Recognition of Cmr5 by a designed nanobody

The starting design is a nanobody (VHH) of 113 residues that sits against a helical surface of Cmr5, a CRISPR type III-B/RAMP module-associated protein from Pseudomonadota. All structures and binding effects described here are computed, not measured.

Target sequence: MTTQNLPTMDQERARFALARIEAISKKDAVIQAEVRRYINGLPALIHMNGLGQAMAFYRSKSKGDDKKETSHKLIYDILGLWLCGKDSKGRIFSSSNDLLAAITQSDMQHYMAAQNEAQAVLEWLKKFAVALLATEEAKHE

Starting design: DVQLQASGGGSVQAGGSLRLSCVASQNIEDMIFVGWYRQVPGSQRERVALILGGDKFYAGSVEGRFTISRDNAKNSIYLQMNNLKPEDSAVYYCRATSKKPYWGQGTQVTVSS

Residues are numbered sequentially along each chain, not by an antibody scheme. Much of the contact comes from the binder's CDR2. Leu50 rests on target Leu18, Leu52 on target Lys127 and Phe128, and Asp55 on target Trp124, while Phe57 spans target Ala14, Leu18, Trp124 and Phe128. From CDR1, Phe33 covers target Ala131 and Leu132. The framework adds polar contacts: Gln44 forms a hydrogen bond with target Lys26, Glu63 pairs with target Arg15, and Arg47 lies against target Leu18 and Glu22, forming a salt bridge with the latter. Each mutant is compared with the parent sequence, meaning the best design at that point.

Mutant 1. Here Phe57→Ile, in CDR2, is examined. Predicted binding is diminished. The phenyl ring reaches four nonpolar target residues, which a smaller, branched side chain probably cannot span. The mutant cannot be placed reliably on the target, so its contacts are unknown, and Phe57 stays.

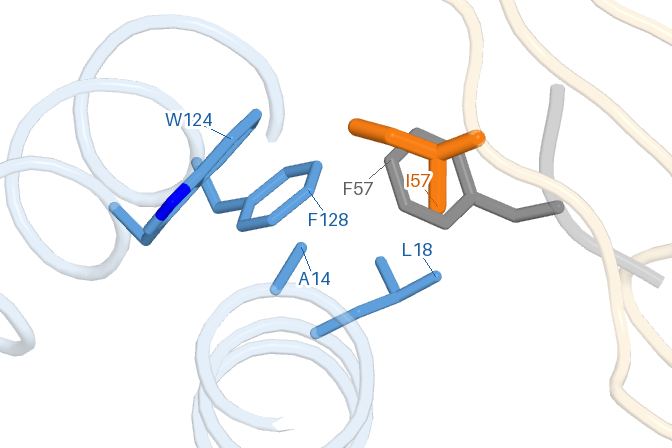
Phe57→Ile, with the old side chain in gray, the new one in orange, and target Ala14, Leu18, Trp124 and Phe128 in blue. Each close-up shows one of several predicted models, with close polar atoms joined by dashes; only those that persist from model to model count as bonds in the text.

Mutant 2. The predicted outcome of Leu52→Ile, in CDR2, is a loss of binding. Leucine lies against target Lys127 and Phe128, whereas its isomer yields no dependable model of the complex. Since the two are similarly hydrophobic, shape is the likely cause. The parent sequence stands.

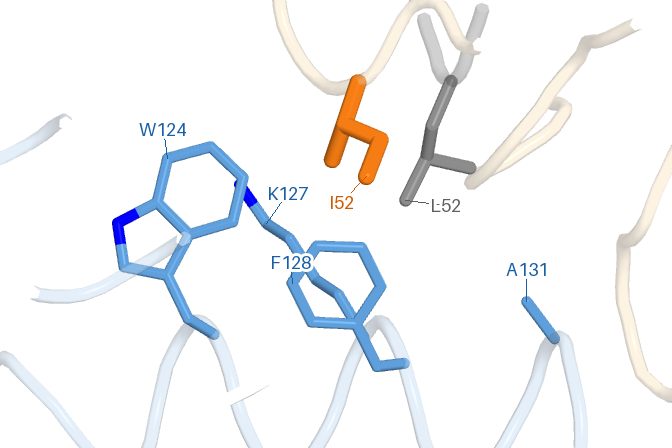
Leu52→Ile beside target Trp124, Lys127, Phe128 and Ala131.

Mutant 3. After Asp55→Met, in CDR2, the binder is expected to hold the target more tightly than the parent sequence does. Aspartate meets only target Trp124; methionine keeps that contact and extends to target Asp10 and Gln11, although binder Phe57 parts from Trp124. A longer, neutral chain plausibly suits both the indole ring and the nearby acidic residue. The change is carried forward.

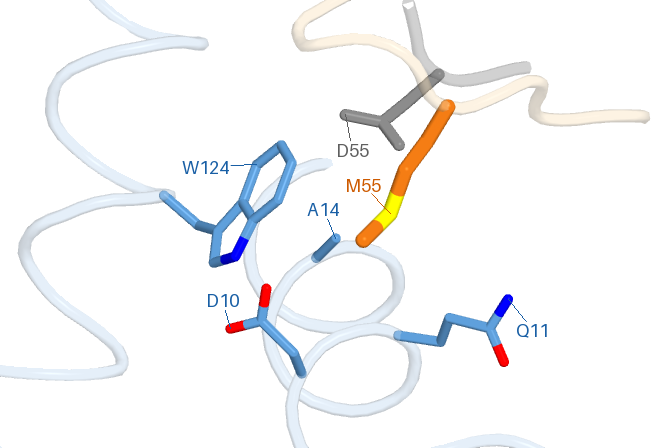
Asp55→Met with target Asp10, Gln11, Ala14 and Trp124.

Mutant 4. The binder is altered by Leu50→Thr/Arg95→His, in CDR2 and CDR3. Its modelled grip is greatly loosened. In the parent sequence, Leu50 rests on target Leu18 and Arg95 only grazes target Ala131 and Leu132. The mutant has no trustworthy placement, and the effects of the two changes cannot be separated. Neither is kept.

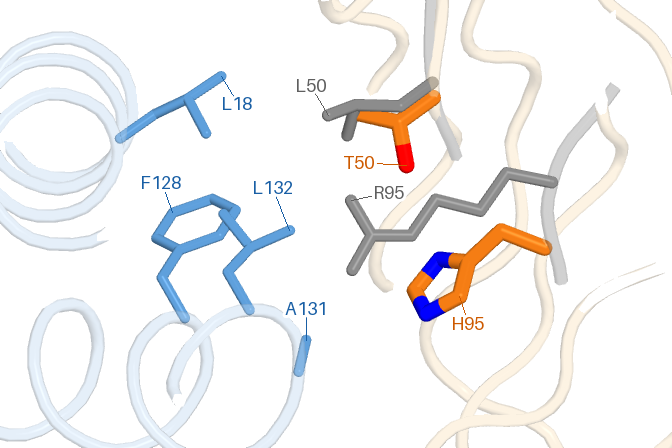
Leu50→Thr/Arg95→His with target Leu18, Phe128, Ala131 and Leu132.

Mutant 5. With Leu52→Pro, the nanobody is predicted to bind more weakly than the parent sequence. Leucine at this stage touches target Trp124, Lys127 and Phe128. Proline offers less reach and constrains the backbone, either of which may matter, but the mutant's position on the target is unresolved. Leucine remains.

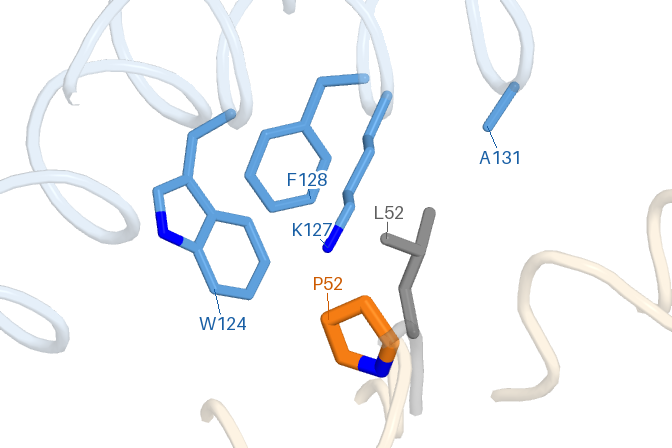
Leu52→Pro near target Trp124, Lys127, Phe128 and Ala131.

Mutant 6. Gly53→Pro, in CDR2, is predicted to weaken binding severely. Glycine merely brushes target Trp124, so there is little direct contact to lose. The proline ring may distort the loop, though no reliable complex emerges to confirm this. The change is dropped.

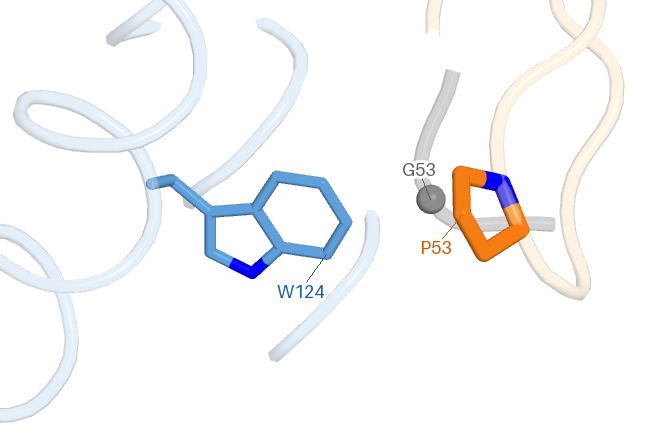
Gly53→Pro next to target Trp124.

Mutant 7. Here Phe57→Tyr is examined. Computed binding is sharply diminished. Phenylalanine sits among target Ala14, Leu18 and Phe128, where an added hydroxyl may lack both room and a hydrogen-bonding partner. This is an inference, as the mutant's bound arrangement is uncertain. Phe57 is retained.

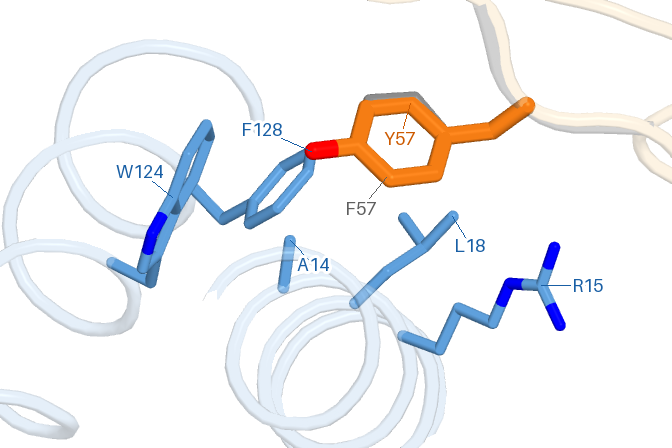
Phe57→Tyr, laid onto the pose of the parent sequence, with target Ala14, Arg15, Leu18, Trp124 and Phe128.

Mutant 8. The outcome of Gly53→Glu for engagement of the target is a predicted improvement. Where glycine only skims target Trp124, glutamate lies along target Lys127 and forms a salt bridge with it. This pairing of charges probably outweighs the contact lost between binder Met55 and target Asp10. Glu53 joins the parent sequence.

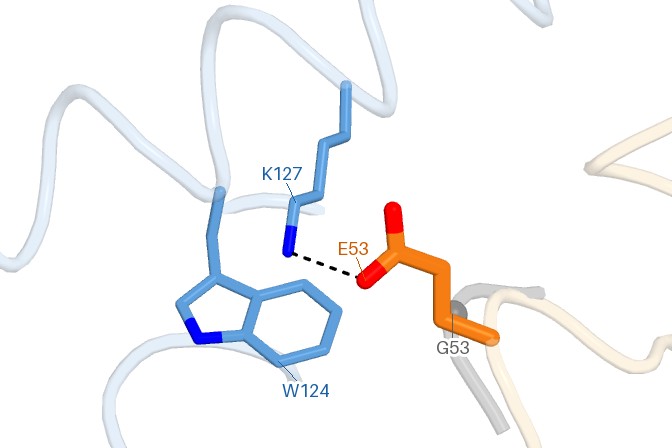
Gly53→Glu with target Trp124 and Lys127.

Mutant 9. After Leu52→His, the binder is expected to hold on more loosely than the parent sequence does. Histidine keeps the contact with target Trp124 but gives up Lys127 and Phe128, while binder Phe33 now meets target Phe128. The polar imidazole seems a poor match for this largely nonpolar patch, and it is not kept.

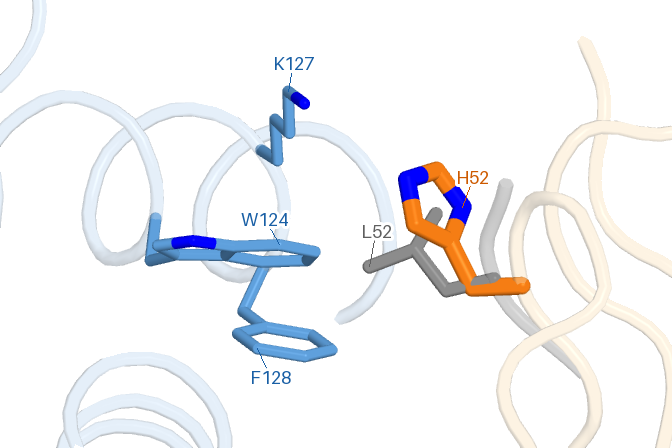
Leu52→His beside target Trp124, Lys127 and Phe128.

Mutant 10. The binder is altered by Phe33→Leu/Leu52→Phe, in CDR1 and CDR2. Its predicted grip is greatly tightened. Phe52 keeps leucine's contacts with target Trp124, Lys127 and Phe128 and adds Ala131, which position 33 relinquishes while staying on target Leu132. Elsewhere, binder Glu53 gains contact with target Trp124, binder Glu63 regains its salt bridge to target Arg15, and binder Thr97 leaves target Ala131. Moving the aromatic ring between loops may improve the fit, but neither change can be credited alone. Both are carried forward.

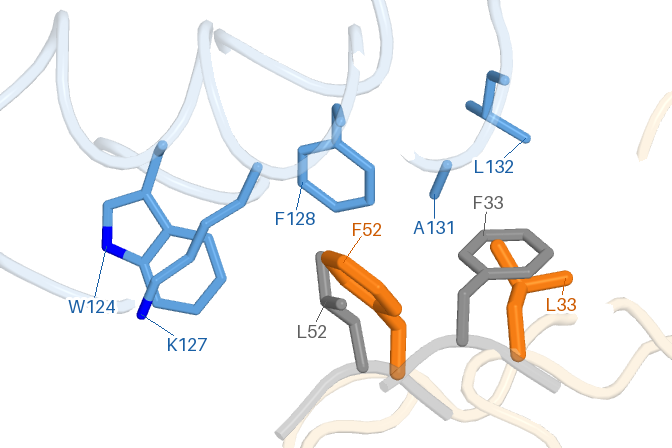
Phe33→Leu/Leu52→Phe with target Trp124, Lys127, Phe128, Ala131 and Leu132.

Mutant 11. With Phe52→Leu/Arg95→Gly, the nanobody is computed to bind far more weakly than the parent sequence. Leu52 retains only target Lys127 and Phe128, Gly95 loses arginine's faint touch on target Ala131 and Leu132, and binder Glu53 slips off target Trp124. Binder Thr97 gains contact with target Ala131, including a hydrogen bond to its backbone, evidently without making up the loss. Either change may be responsible, and both are discarded.

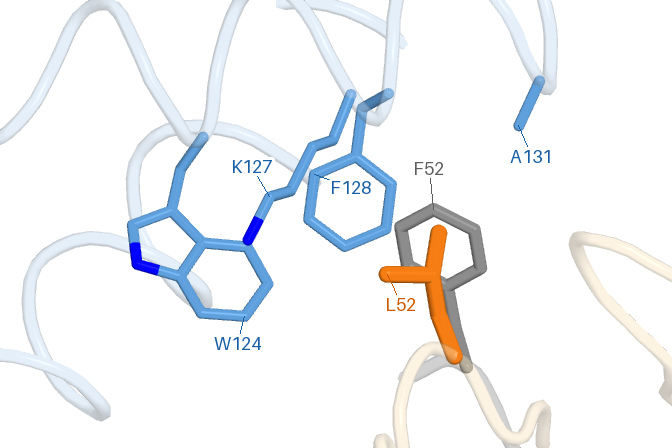
Phe52→Leu with target Trp124, Lys127, Phe128 and Ala131.

Mutant 12. Ile32→Leu/Arg95→Val, in CDR1 and CDR3, is predicted to weaken binding greatly. Ile32 rests on target Ala131 and Arg95 lies at the fringe of the site, but neither replacement keeps a stable contact. Binder Thr97 meets target Ala131, and the salt bridge from binder Glu63 to target Arg15 disappears. Arg95 might support the binder's own structure, although paired changes cannot establish this. The parent sequence stands.

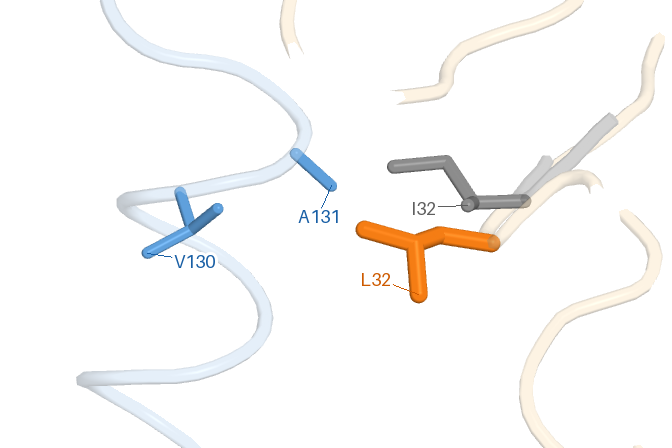
Ile32→Leu near target Val130 and Ala131.

Mutant 13. Here Pro101→Ser, in CDR3, is examined. Predicted binding is essentially unaffected. Neither residue makes lasting contact with the target, which probably explains the tolerance. Binder Glu53 loses its contact with target Trp124 at no evident cost. Pro101 stays.

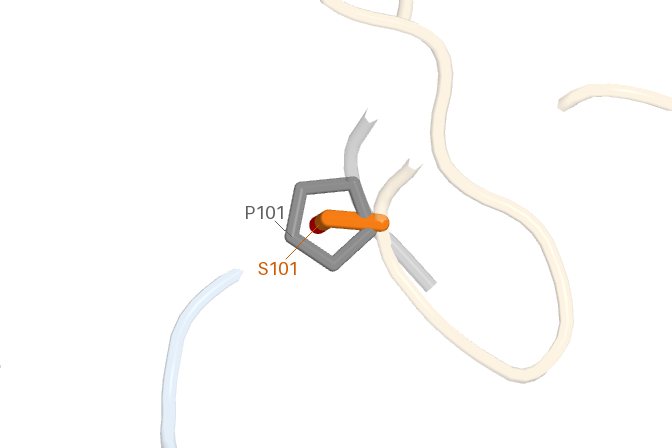
Pro101→Ser, with no target residue close enough to be drawn.

Mutant 14. The modelled outcome of Leu33→Thr is a large loss of binding. Leucine lies against target Leu132, whereas the shorter, more polar threonine scarcely reaches target Ala131. Binder Glu53 also parts from target Trp124, and binder Glu63 loses its salt bridge to target Arg15. Position 33 appears to need nonpolar bulk, and leucine is retained.

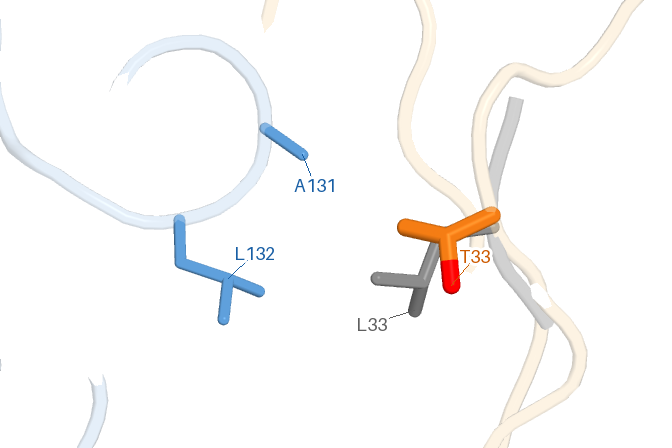
Leu33→Thr beside target Ala131 and Leu132.

Mutant 15. After Phe57→Asn, the binder is predicted to hold the target far more loosely than the parent sequence does. The ring covers target Ala14, Arg15, Leu18 and Phe128, of which asparagine reaches only Leu18. A small amide presumably cannot replace so broad a hydrophobic face. The change is dropped.

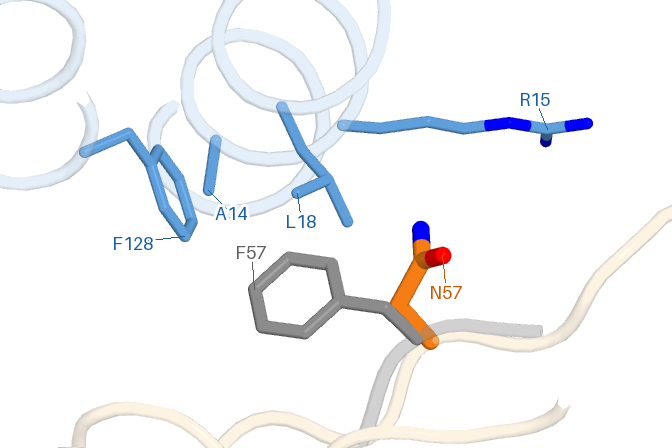
Phe57→Asn with target Ala14, Arg15, Leu18 and Phe128.

Mutant 16. The binder is altered by Phe52→Ile. Its computed grip is loosened. Isoleucine keeps target Lys127 and Phe128 but misses Trp124 and Ala131, and binder Glu53 also loses target Trp124. This single change suggests that the reach of the phenyl ring matters. Phe52 remains.

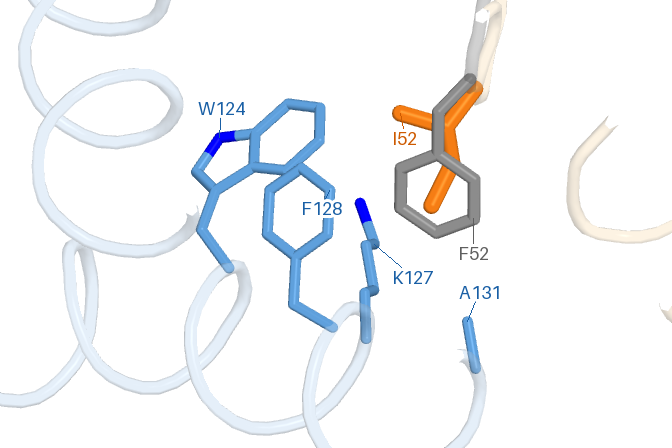
Phe52→Ile with target Trp124, Lys127, Phe128 and Ala131.

The best design overall is mutant 10, which carries Phe33→Leu/Leu52→Phe/Gly53→Glu/Asp55→Met. It is predicted to bind far better than the starting design, and its interface is modelled with confidence.

Final design: DVQLQASGGGSVQAGGSLRLSCVASQNIEDMILVGWYRQVPGSQRERVALIFEGMKFYAGSVEGRFTISRDNAKNSIYLQMNNLKPEDSAVYYCRATSKKPYWGQGTQVTVSS

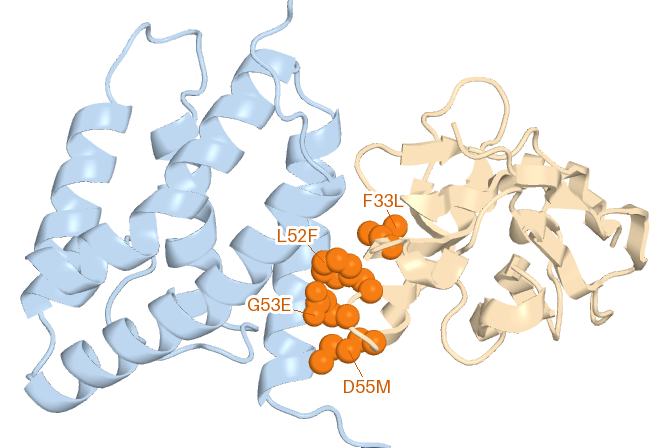
The whole final complex, with the target in pale blue, the binder in pale orange, and the side chains that differ from the start as orange spheres.

The predictions favor a binder whose CDR2 covers the nonpolar surface around target Leu18, Trp124 and Phe128. At binder position 57 they prefer phenylalanine to isoleucine, tyrosine or asparagine. They also favor phenylalanine at 52 in combination with leucine at 33, which reaches target Leu132, and methionine at 55, against target Gln11 and Trp124. Binder Ile32 and Leu50 complete the nonpolar contact, though neither is tested alone. Around this core lie complementary charges: binder Glu53, Arg47 and Glu63 pair with target Lys127, Glu22 and Arg15, respectively.

The predictions disfavor the polar replacements tried at binder positions 33, 52 and 57, isoleucine at 52, and proline at 52 or 53. Replacing Arg95 calls for caution, since every mutant that does so fares far worse, although always alongside a second change.